# Minibinder design against bacterial archease

The starting design was a helical minibinder of 75 residues, set against bacterial archease mainly through its first and third helices.

Target sequence: MEKKYEVLPTTADVGLIAYGEDLITLFKNAAEGMFDLVAEMENVKPEKEEIVDITSPNLEELLVAWLNEMILLFDARWFLAKEYDITELSEKHLKAVVKGETYNAERHAIKTGIKGATYHKLEVKKMDGLWRAQVIFDV

Starting binder sequence: MDAAEQEIIKIFPEPIQEIETEEEFEELLRRRREELKELLADGSEEEVERKFEKLRKFFRRMFDGLMYYNARLAR

Predicted structure:
């Protein structure tokens, strides 16, 4: 089975390596992996929607903007994103409908807070037909 | 996060959405610190402070995010 993401241990922060057969899958898997760091996600239901429409100068910055928008929705509205319908994705623009729900103490447990996705050692590359991204989070 | 930290997290989200100022936020944090102290029963002041510093950073990000998000919506 092809892995979707893996945790990249560091001494002070936490990182993620995400994979995808295309960019849409890569962005979905990166966000999924990030939320697995934030909370216990198995009991999160995709019952509410949030709209994301972002632009950036390039693909790497777009990935960071995408992840930071997900962090903002959590920080501002306690939104735990579960499913991702990315309807537009280029090197400079992303539109998505994100489905999830507000934190519910009876079903959810928080694991860690993430301050933001950073540009430190940020990498997005296609290697042997597979997209790979490395992101370091400030926690 | 341990059980005591989860108990404080459970009660934080609703009040923070009613908070509009730094003063109100700091007052909420002070109350949550006292609740953590009670949950830890015989915990030392150092243990309470260490655990609460972790929670304070977490809640600071939530408050700052809410203020930023609301300002963005107002545009």
């Amino acid at each position: 089975m092809e892995k979707k993401y893996e945790v990249l241990p560091t001494t002070a922060d936490v990182g993620l390596i995400a994979y995808g057969e295309d960019l849409i899958t890569l962005f979905k898997n990166a966000a999924e992996g990030m939320f697995d760091l934030v909370a216990e996600m198995e009991n999160v239901k995709p019952e509410k929607e949030e709209i994301v429409d972002i632009t950036s100068p390039n693909l790497e910055e777009l990935l960071v903007a995408w992840l930071n928008e997900m962090i903002l929705l959590f920080d501002a509205r306690w939104f735990l994103a579960k499913e991702y319908d990315i309807t537009e994705l280029s090197e400079k623009h992303l539109k998505a409908v994100v489905k999830g729900e507000t934190y519910n103490a009876e079903r959810h447990a928080i694991k860690t807070g993430i301050k933001g996705a950073t540009y430190h050692k940020l990498e997005v590359k296609k290697m042997d037909g597979l997209w790979r991204a490395q992101v370091i989070f400030d926690v | 996060m341990d059980a005591a930290e989860q108990e404080i997290i459970k009660i934080f989200p609703e009040p923070i959405q009613e908070i509009e100022t730094e003063e109100e936020f700091e007052e909420l944090l002070r109350r949550r610190r006292e609740e953590l102290k009670e949950l830890l029963a015989d915990g030392s002041e150092e243990e309470v402070e260490r655990k609460f510093e972790k929670l304070r950073k977490f809640f600071r990000r939530m408050f700052d995010g809410l203020m930023y998000y609301n300002a963005r919506l107002a545009r």

From helix 1, the binder's Q6, I9, K10 and P13 met target loops bearing W78, Y103, A105 and I110. On helix 3, its F58, R61 and M62 covered target F74, D75, W78, I110, G113 and K115, while its L66, Y68, Y69 and R72 followed the target helix from E69 to R77. All structures and binding effects described here were computed, not measured.

## Trial 1: I16K and R61V

Relative to the starting design, I16K with R61V gave an equivalent predicted binder. I16, in helix 1, had only grazed target W78, and lysine found no lasting partner. Valine at 61 kept the contact with target K115 but not G113, and binder P13 lost touch with target W78. The starting design was retained.

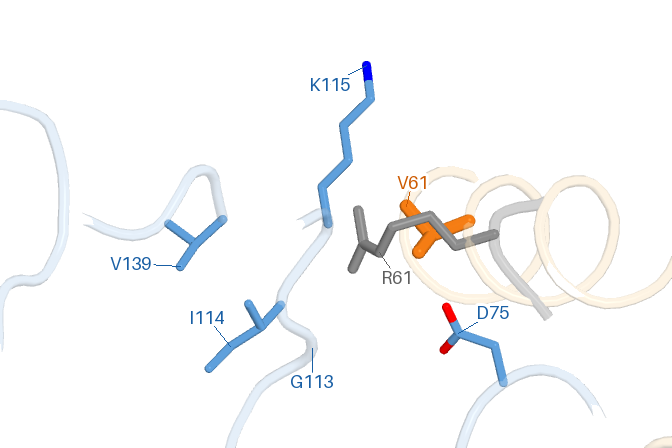
R61V near target G113 and K115, with the old side chain gray, the new one orange and target residues blue. Dashes in these pictures mark polar contacts in a single prediction; the text goes by what most predictions agree on, which may be fewer bonds.

## Trial 2: R61M and M62K

For R61M with M62K, the predicted outcome was a large gain of affinity. Methionine at 61 added target I114 to the G113 and K115 contacts, and removed a positive charge beside K115. Lysine at 62 still lay against target F74, D75 and W78, but also formed a salt bridge with D75 and a hydrogen bond to the F74 backbone. Either change could have contributed, and both were carried forward.

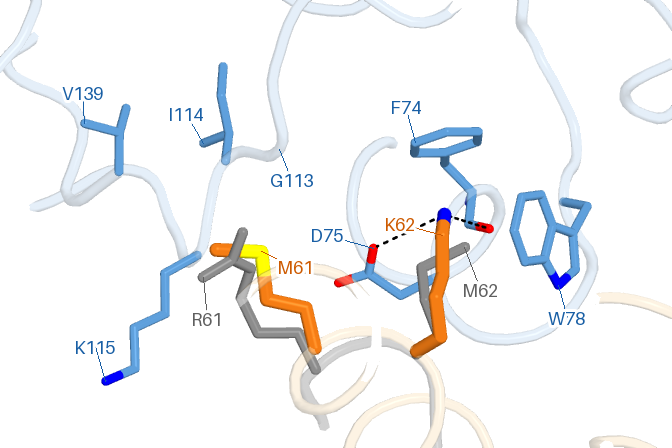
R61M and M62K with target F74, D75, W78 and G113 to K115.

## Trial 3: K62L

With K62L, the variant was expected to fall far short of the best design so far. Leucine touched the same target residues, F74, D75 and W78, but could form neither the salt bridge nor the hydrogen bond. Hydrophobic contact alone seemed insufficient here, and lysine stayed.

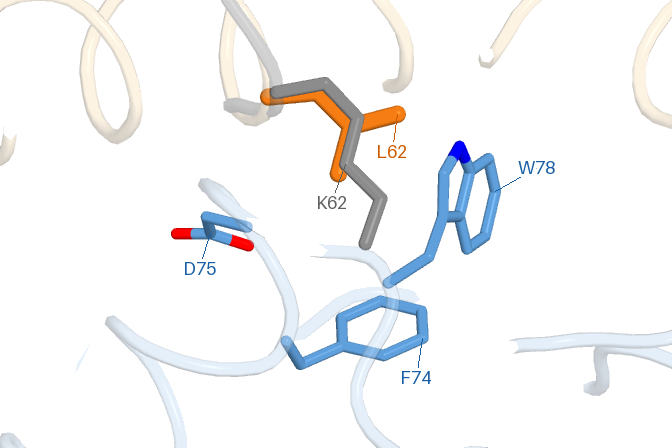
K62L beside target F74, D75 and W78.

## Trial 4: K62I

The computed binding outcome for K62I, against the best design so far, was a large loss. Isoleucine gave up both polar bonds and the contact with target W78, and binder Y69 left target L72. A new hydrogen bond from binder Q17 to the target's A76 backbone apparently did not compensate. The change was dropped.

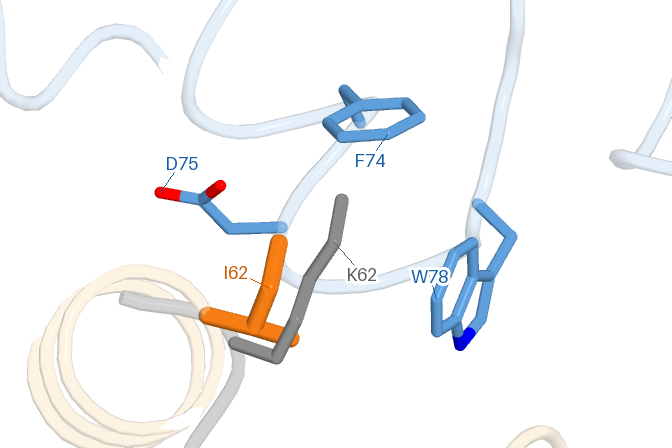
K62I with target F74, D75 and W78.

## Trial 5: P13A

P13A made a better predicted binder than the best design so far. Alanine rested on target W78 and Y103 as proline had, and binder Q17 now reached W78 too. Proline lacks the backbone NH needed for helical hydrogen bonding, so replacing it may have let helix 1 settle more favorably. The change was kept.

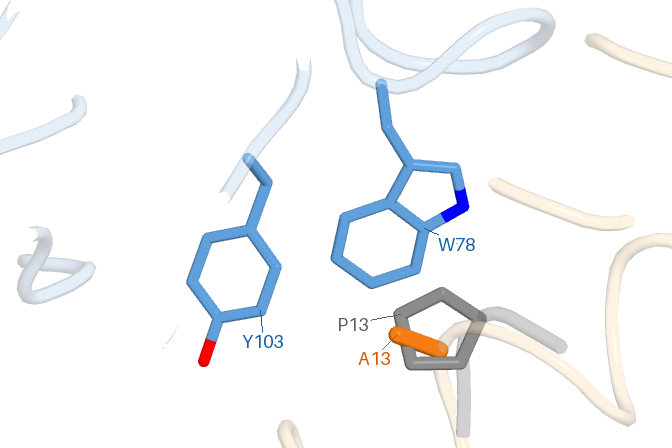
P13A beside target W78 and Y103.

## Trial 6: K10R

For K10R, the prediction was essentially unchanged affinity. In the best design so far, K10 on helix 1 touched target A105 and formed a salt bridge with target E106. Arginine kept only the A105 contact, suggesting that the bridge contributed little. Lysine remained.

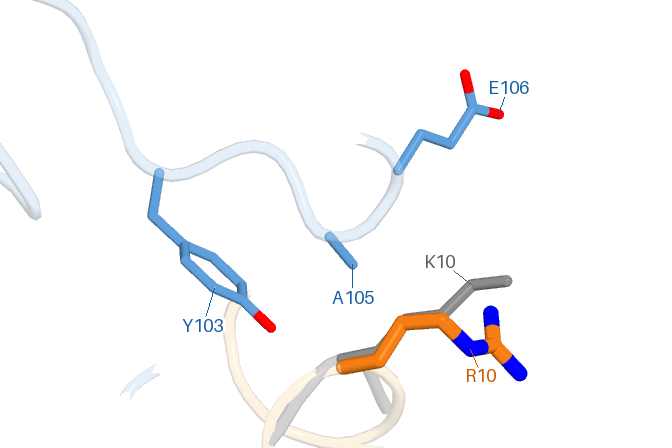
K10R near target Y103, A105 and E106.

## Trial 7: K62I

Given K62I, this time with A13 in place, the variant was expected to bind less well than the best design so far. Isoleucine touched target F74, D75 and W78 but again lacked lysine's polar bonds. Binder A13 and Q17 gained hydrogen bonds to target W78 and A76, respectively, and M61 reached target V139, while binder M1 and Q17 stopped packing against target I110 and W78. The change was discarded.

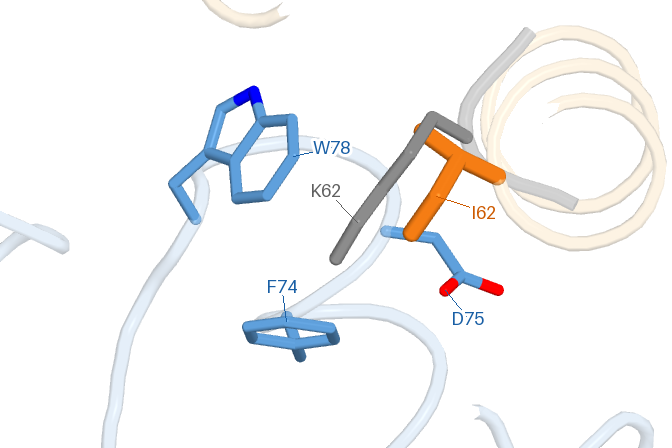
K62I alongside target F74, D75 and W78.

## Trial 8: Y69D

Against the best design so far, the modelled binding outcome for Y69D was a wash. Tyrosine, late in helix 3, had spanned target L72, A76 and R77, whereas aspartate touched A76 and formed a salt bridge with R77. That attraction may have offset the reduced packing and a new close approach of binder R72 to the likewise positive target R77. Binder M1 and L66 also lost their contacts. Tyrosine was retained.

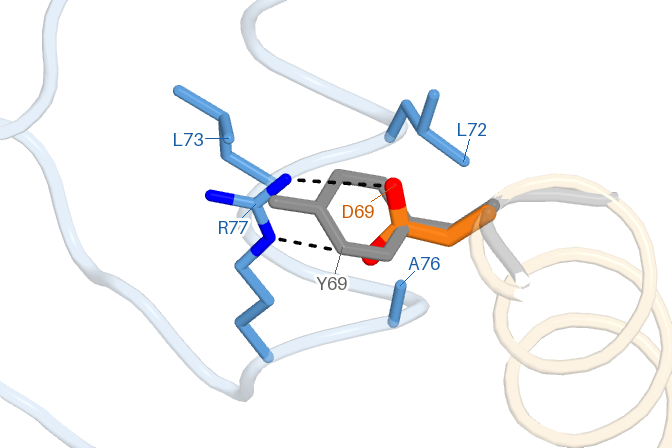
Y69D near target L72, A76 and R77.

## Trial 9: Y69W

Y69W gave a predicted binder equivalent to the best design so far. The larger ring kept tyrosine's contacts and added target L73, while binder L66 came away from target A76. Extra aromatic surface appeared to offer no net benefit, and the change was not adopted.

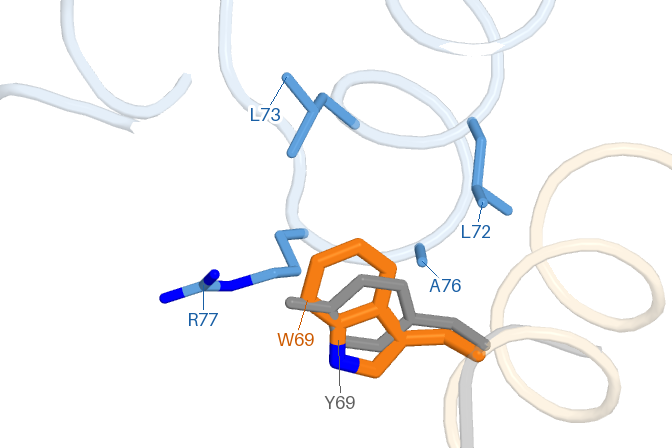
Y69W with target L72, L73, A76 and R77.

## Trial 10: K57I and F58Y

For K57I with F58Y, the predicted outcome was a large loss of affinity. K57, in helix 3, had hydrogen-bonded to the backbone of target V139, but isoleucine merely brushed target K115. Tyrosine at 58 kept target W78, I110 and G113 but lost F74. This trial alone could not divide the cost between the changes, and neither was kept.

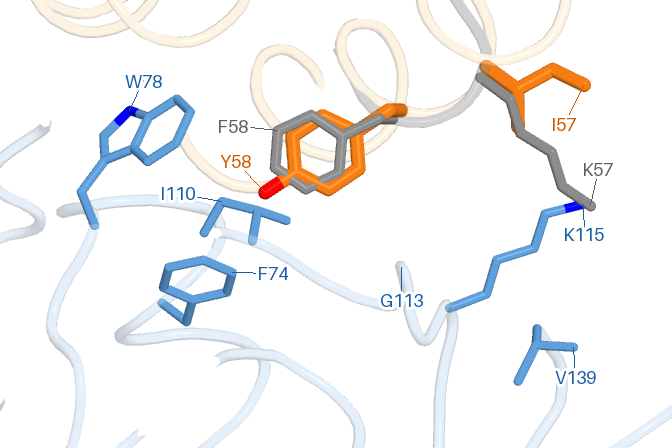
K57I and F58Y among target F74, W78, I110, G113, K115 and V139.

## Trial 11: Y69K

With Y69K, the variant was expected to bind more weakly than the best design so far. Lysine preserved the contacts with target L72, A76 and R77, but brought its positive charge close to R77. Repulsion was the likely cause, since the accompanying loss of binder L66's contact had been tolerated with aspartate and tryptophan. Tyrosine stayed.

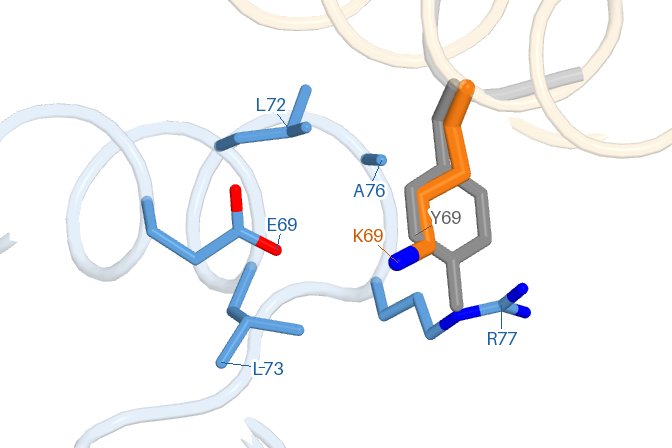
Y69K near target L72, A76 and R77.

## Trial 12: A13R

The computed binding outcome for A13R was a draw with the best design so far. Arginine stayed against target W78 and exchanged packing on target Y103 for a hydrogen bond to its backbone. Since a long side chain did as well as a short one, the earlier gain here probably came from removing proline. Alanine remained.

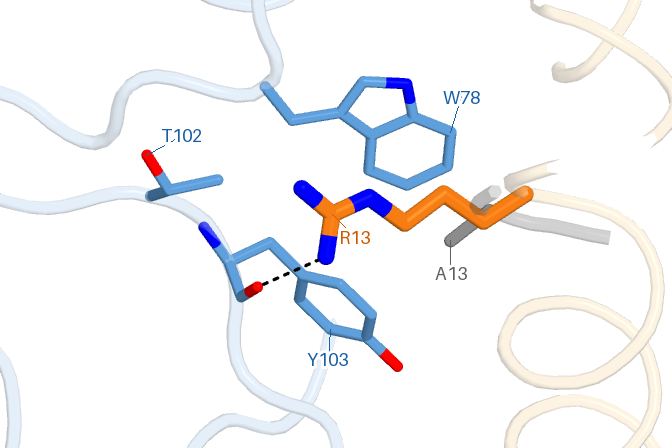
A13R beside target W78, T102 and Y103.

## Trial 13: F58Y

F58Y alone made a poorer predicted binder than the best design so far. The ring again lost target F74, and binder M61 lost target I114. The added hydroxyl probably suited this largely hydrophobic site badly. The setback was smaller than in trial 10, suggesting that K57I had carried its own cost there. Phenylalanine was retained.

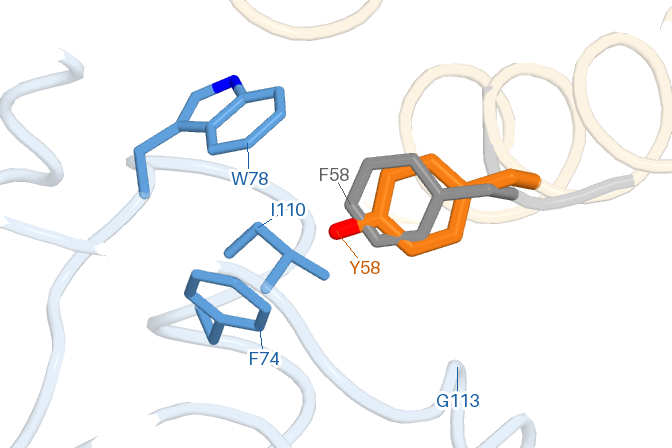
F58Y among target F74, W78, I110 and G113.

## Trial 14: Y68H

For Y68H, no appreciable change in affinity was predicted. Histidine, in helix 3, leaned on target L72 as tyrosine had, although binder L66 lost target A76. The smaller ring seemed sufficient, but the change was not carried forward.

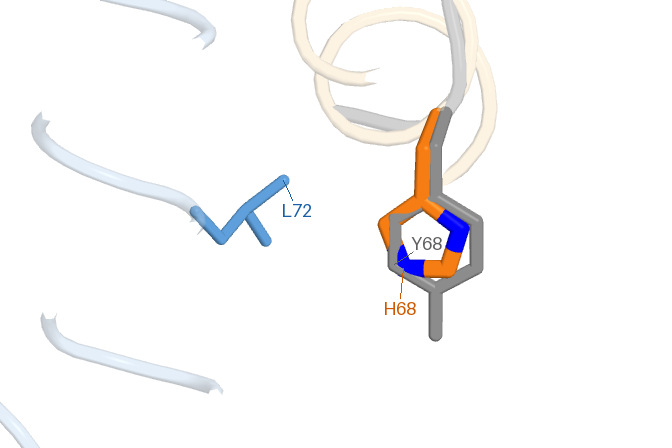
Y68H beside target L72.

## Trial 15: I9M

Given I9M, the variant was expected to bind far less well than the best design so far. Isoleucine in helix 1 had nestled against target W78, Y103 and I110, whereas methionine lost W78 and only skimmed the others. Both are hydrophobic, so isoleucine's compact, branched shape probably mattered. The change was dropped.

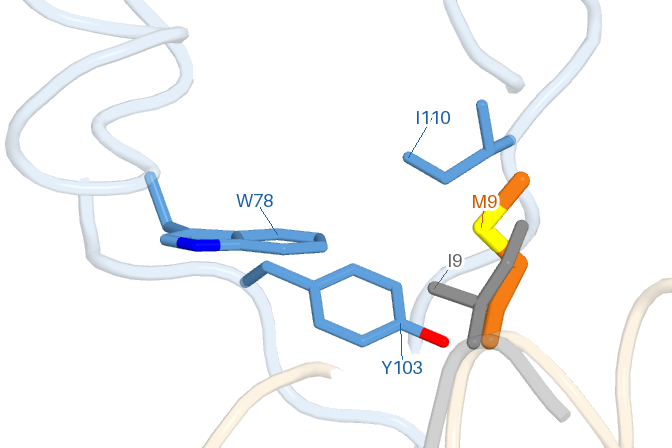
I9M among target W78, Y103 and I110.

## Trial 16: K10M and R72K

Against the best design so far, the modelled binding outcome for K10M with R72K was a loss. Methionine kept target A105 but could not pair with target E106. Lysine at 72 lost the salt bridge with target E69 and only grazed target L72. Binder M1 and Q17 also lost contacts. K10R had shed the E106 bridge without evident cost, which cast suspicion on R72K, though it was never tried alone. Neither change was kept.

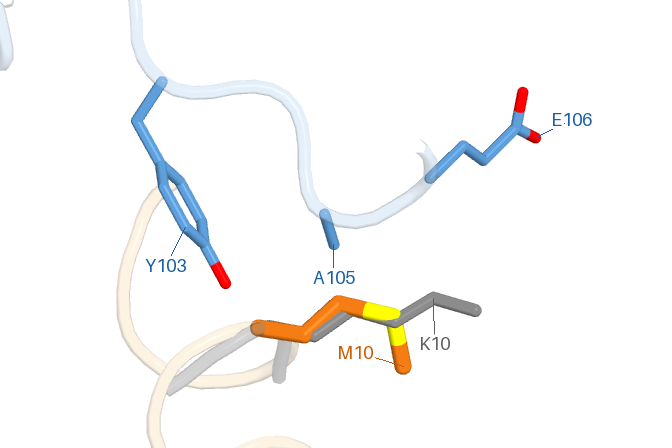
K10M near target Y103, A105 and E106.

## Trial 17: M61Y

M61Y gave a predicted binder on a par with the best design so far. Tyrosine covered target G113, I114 and K115 as methionine had, while binder F58 lost target G113. This stretch seemed to accept either bulky, uncharged side chain. Methionine stayed.

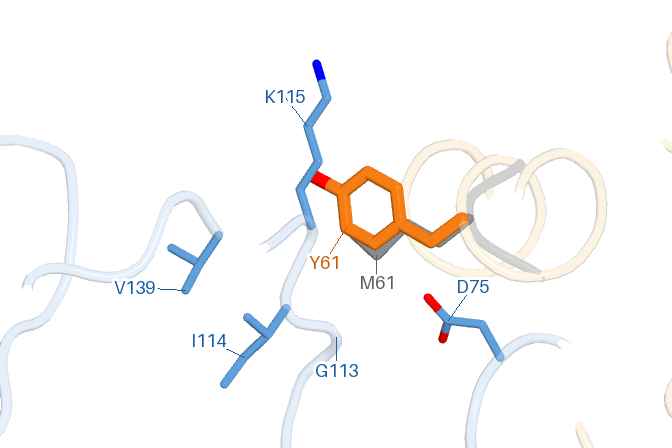
M61Y near target G113, I114 and K115.

## Trial 18: R32I

For R32I, the predicted outcome was a gain of affinity. Position 32 lay in helix 2, where neither side chain made lasting contact with the target, so the contacts did not explain the result. The change was kept.

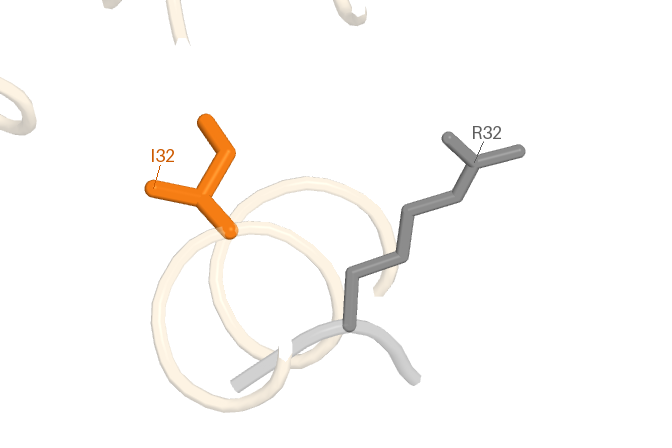
R32I, with the old binder laid onto the new pose and no target residue near enough to draw.

## The final design

The best design overall carried P13A, R32I, R61M and M62K. It was predicted to bind far better than the start, with a confidently modelled interface.

Final binder sequence: MDAAEQEIIKIFAEPIQEIETEEEFEELLRRIREELKELLADGSEEEVERKFEKLRKFFRMKFDGLMYYNARLAR

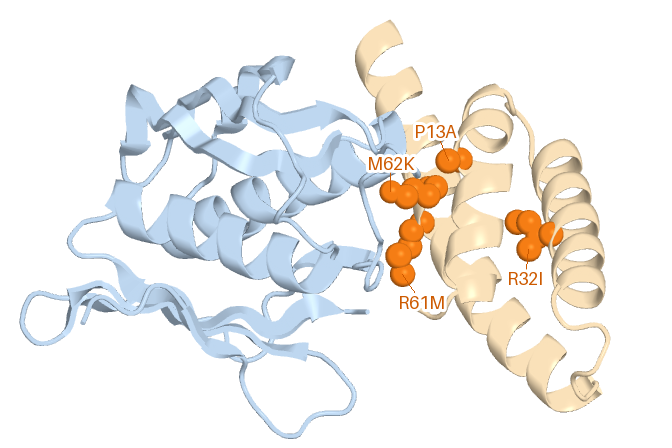
The final complex, with the target pale blue, the binder pale orange and side chains differing from the start as orange spheres.

## What the target wants from a binder

The predictions favored a closely fitted hydrophobic center around target W78: isoleucine at binder position 9, against W78, Y103 and I110, and phenylalanine at 58, reaching F74. Beside it they favored lysine at 62, paired with target D75 and the F74 backbone. Methionine or tyrosine served at binder position 61, and alanine or arginine at 13. Less certainly, they supported keeping binder K57 and R72, and they preferred isoleucine at 32 for reasons unknown.

Binder positions 10, 68 and 69 were more tolerant. The predictions argued against methionine at 9, proline at 13, tyrosine at 58, leucine or isoleucine at 62, and lysine at 69, next to the target's R77.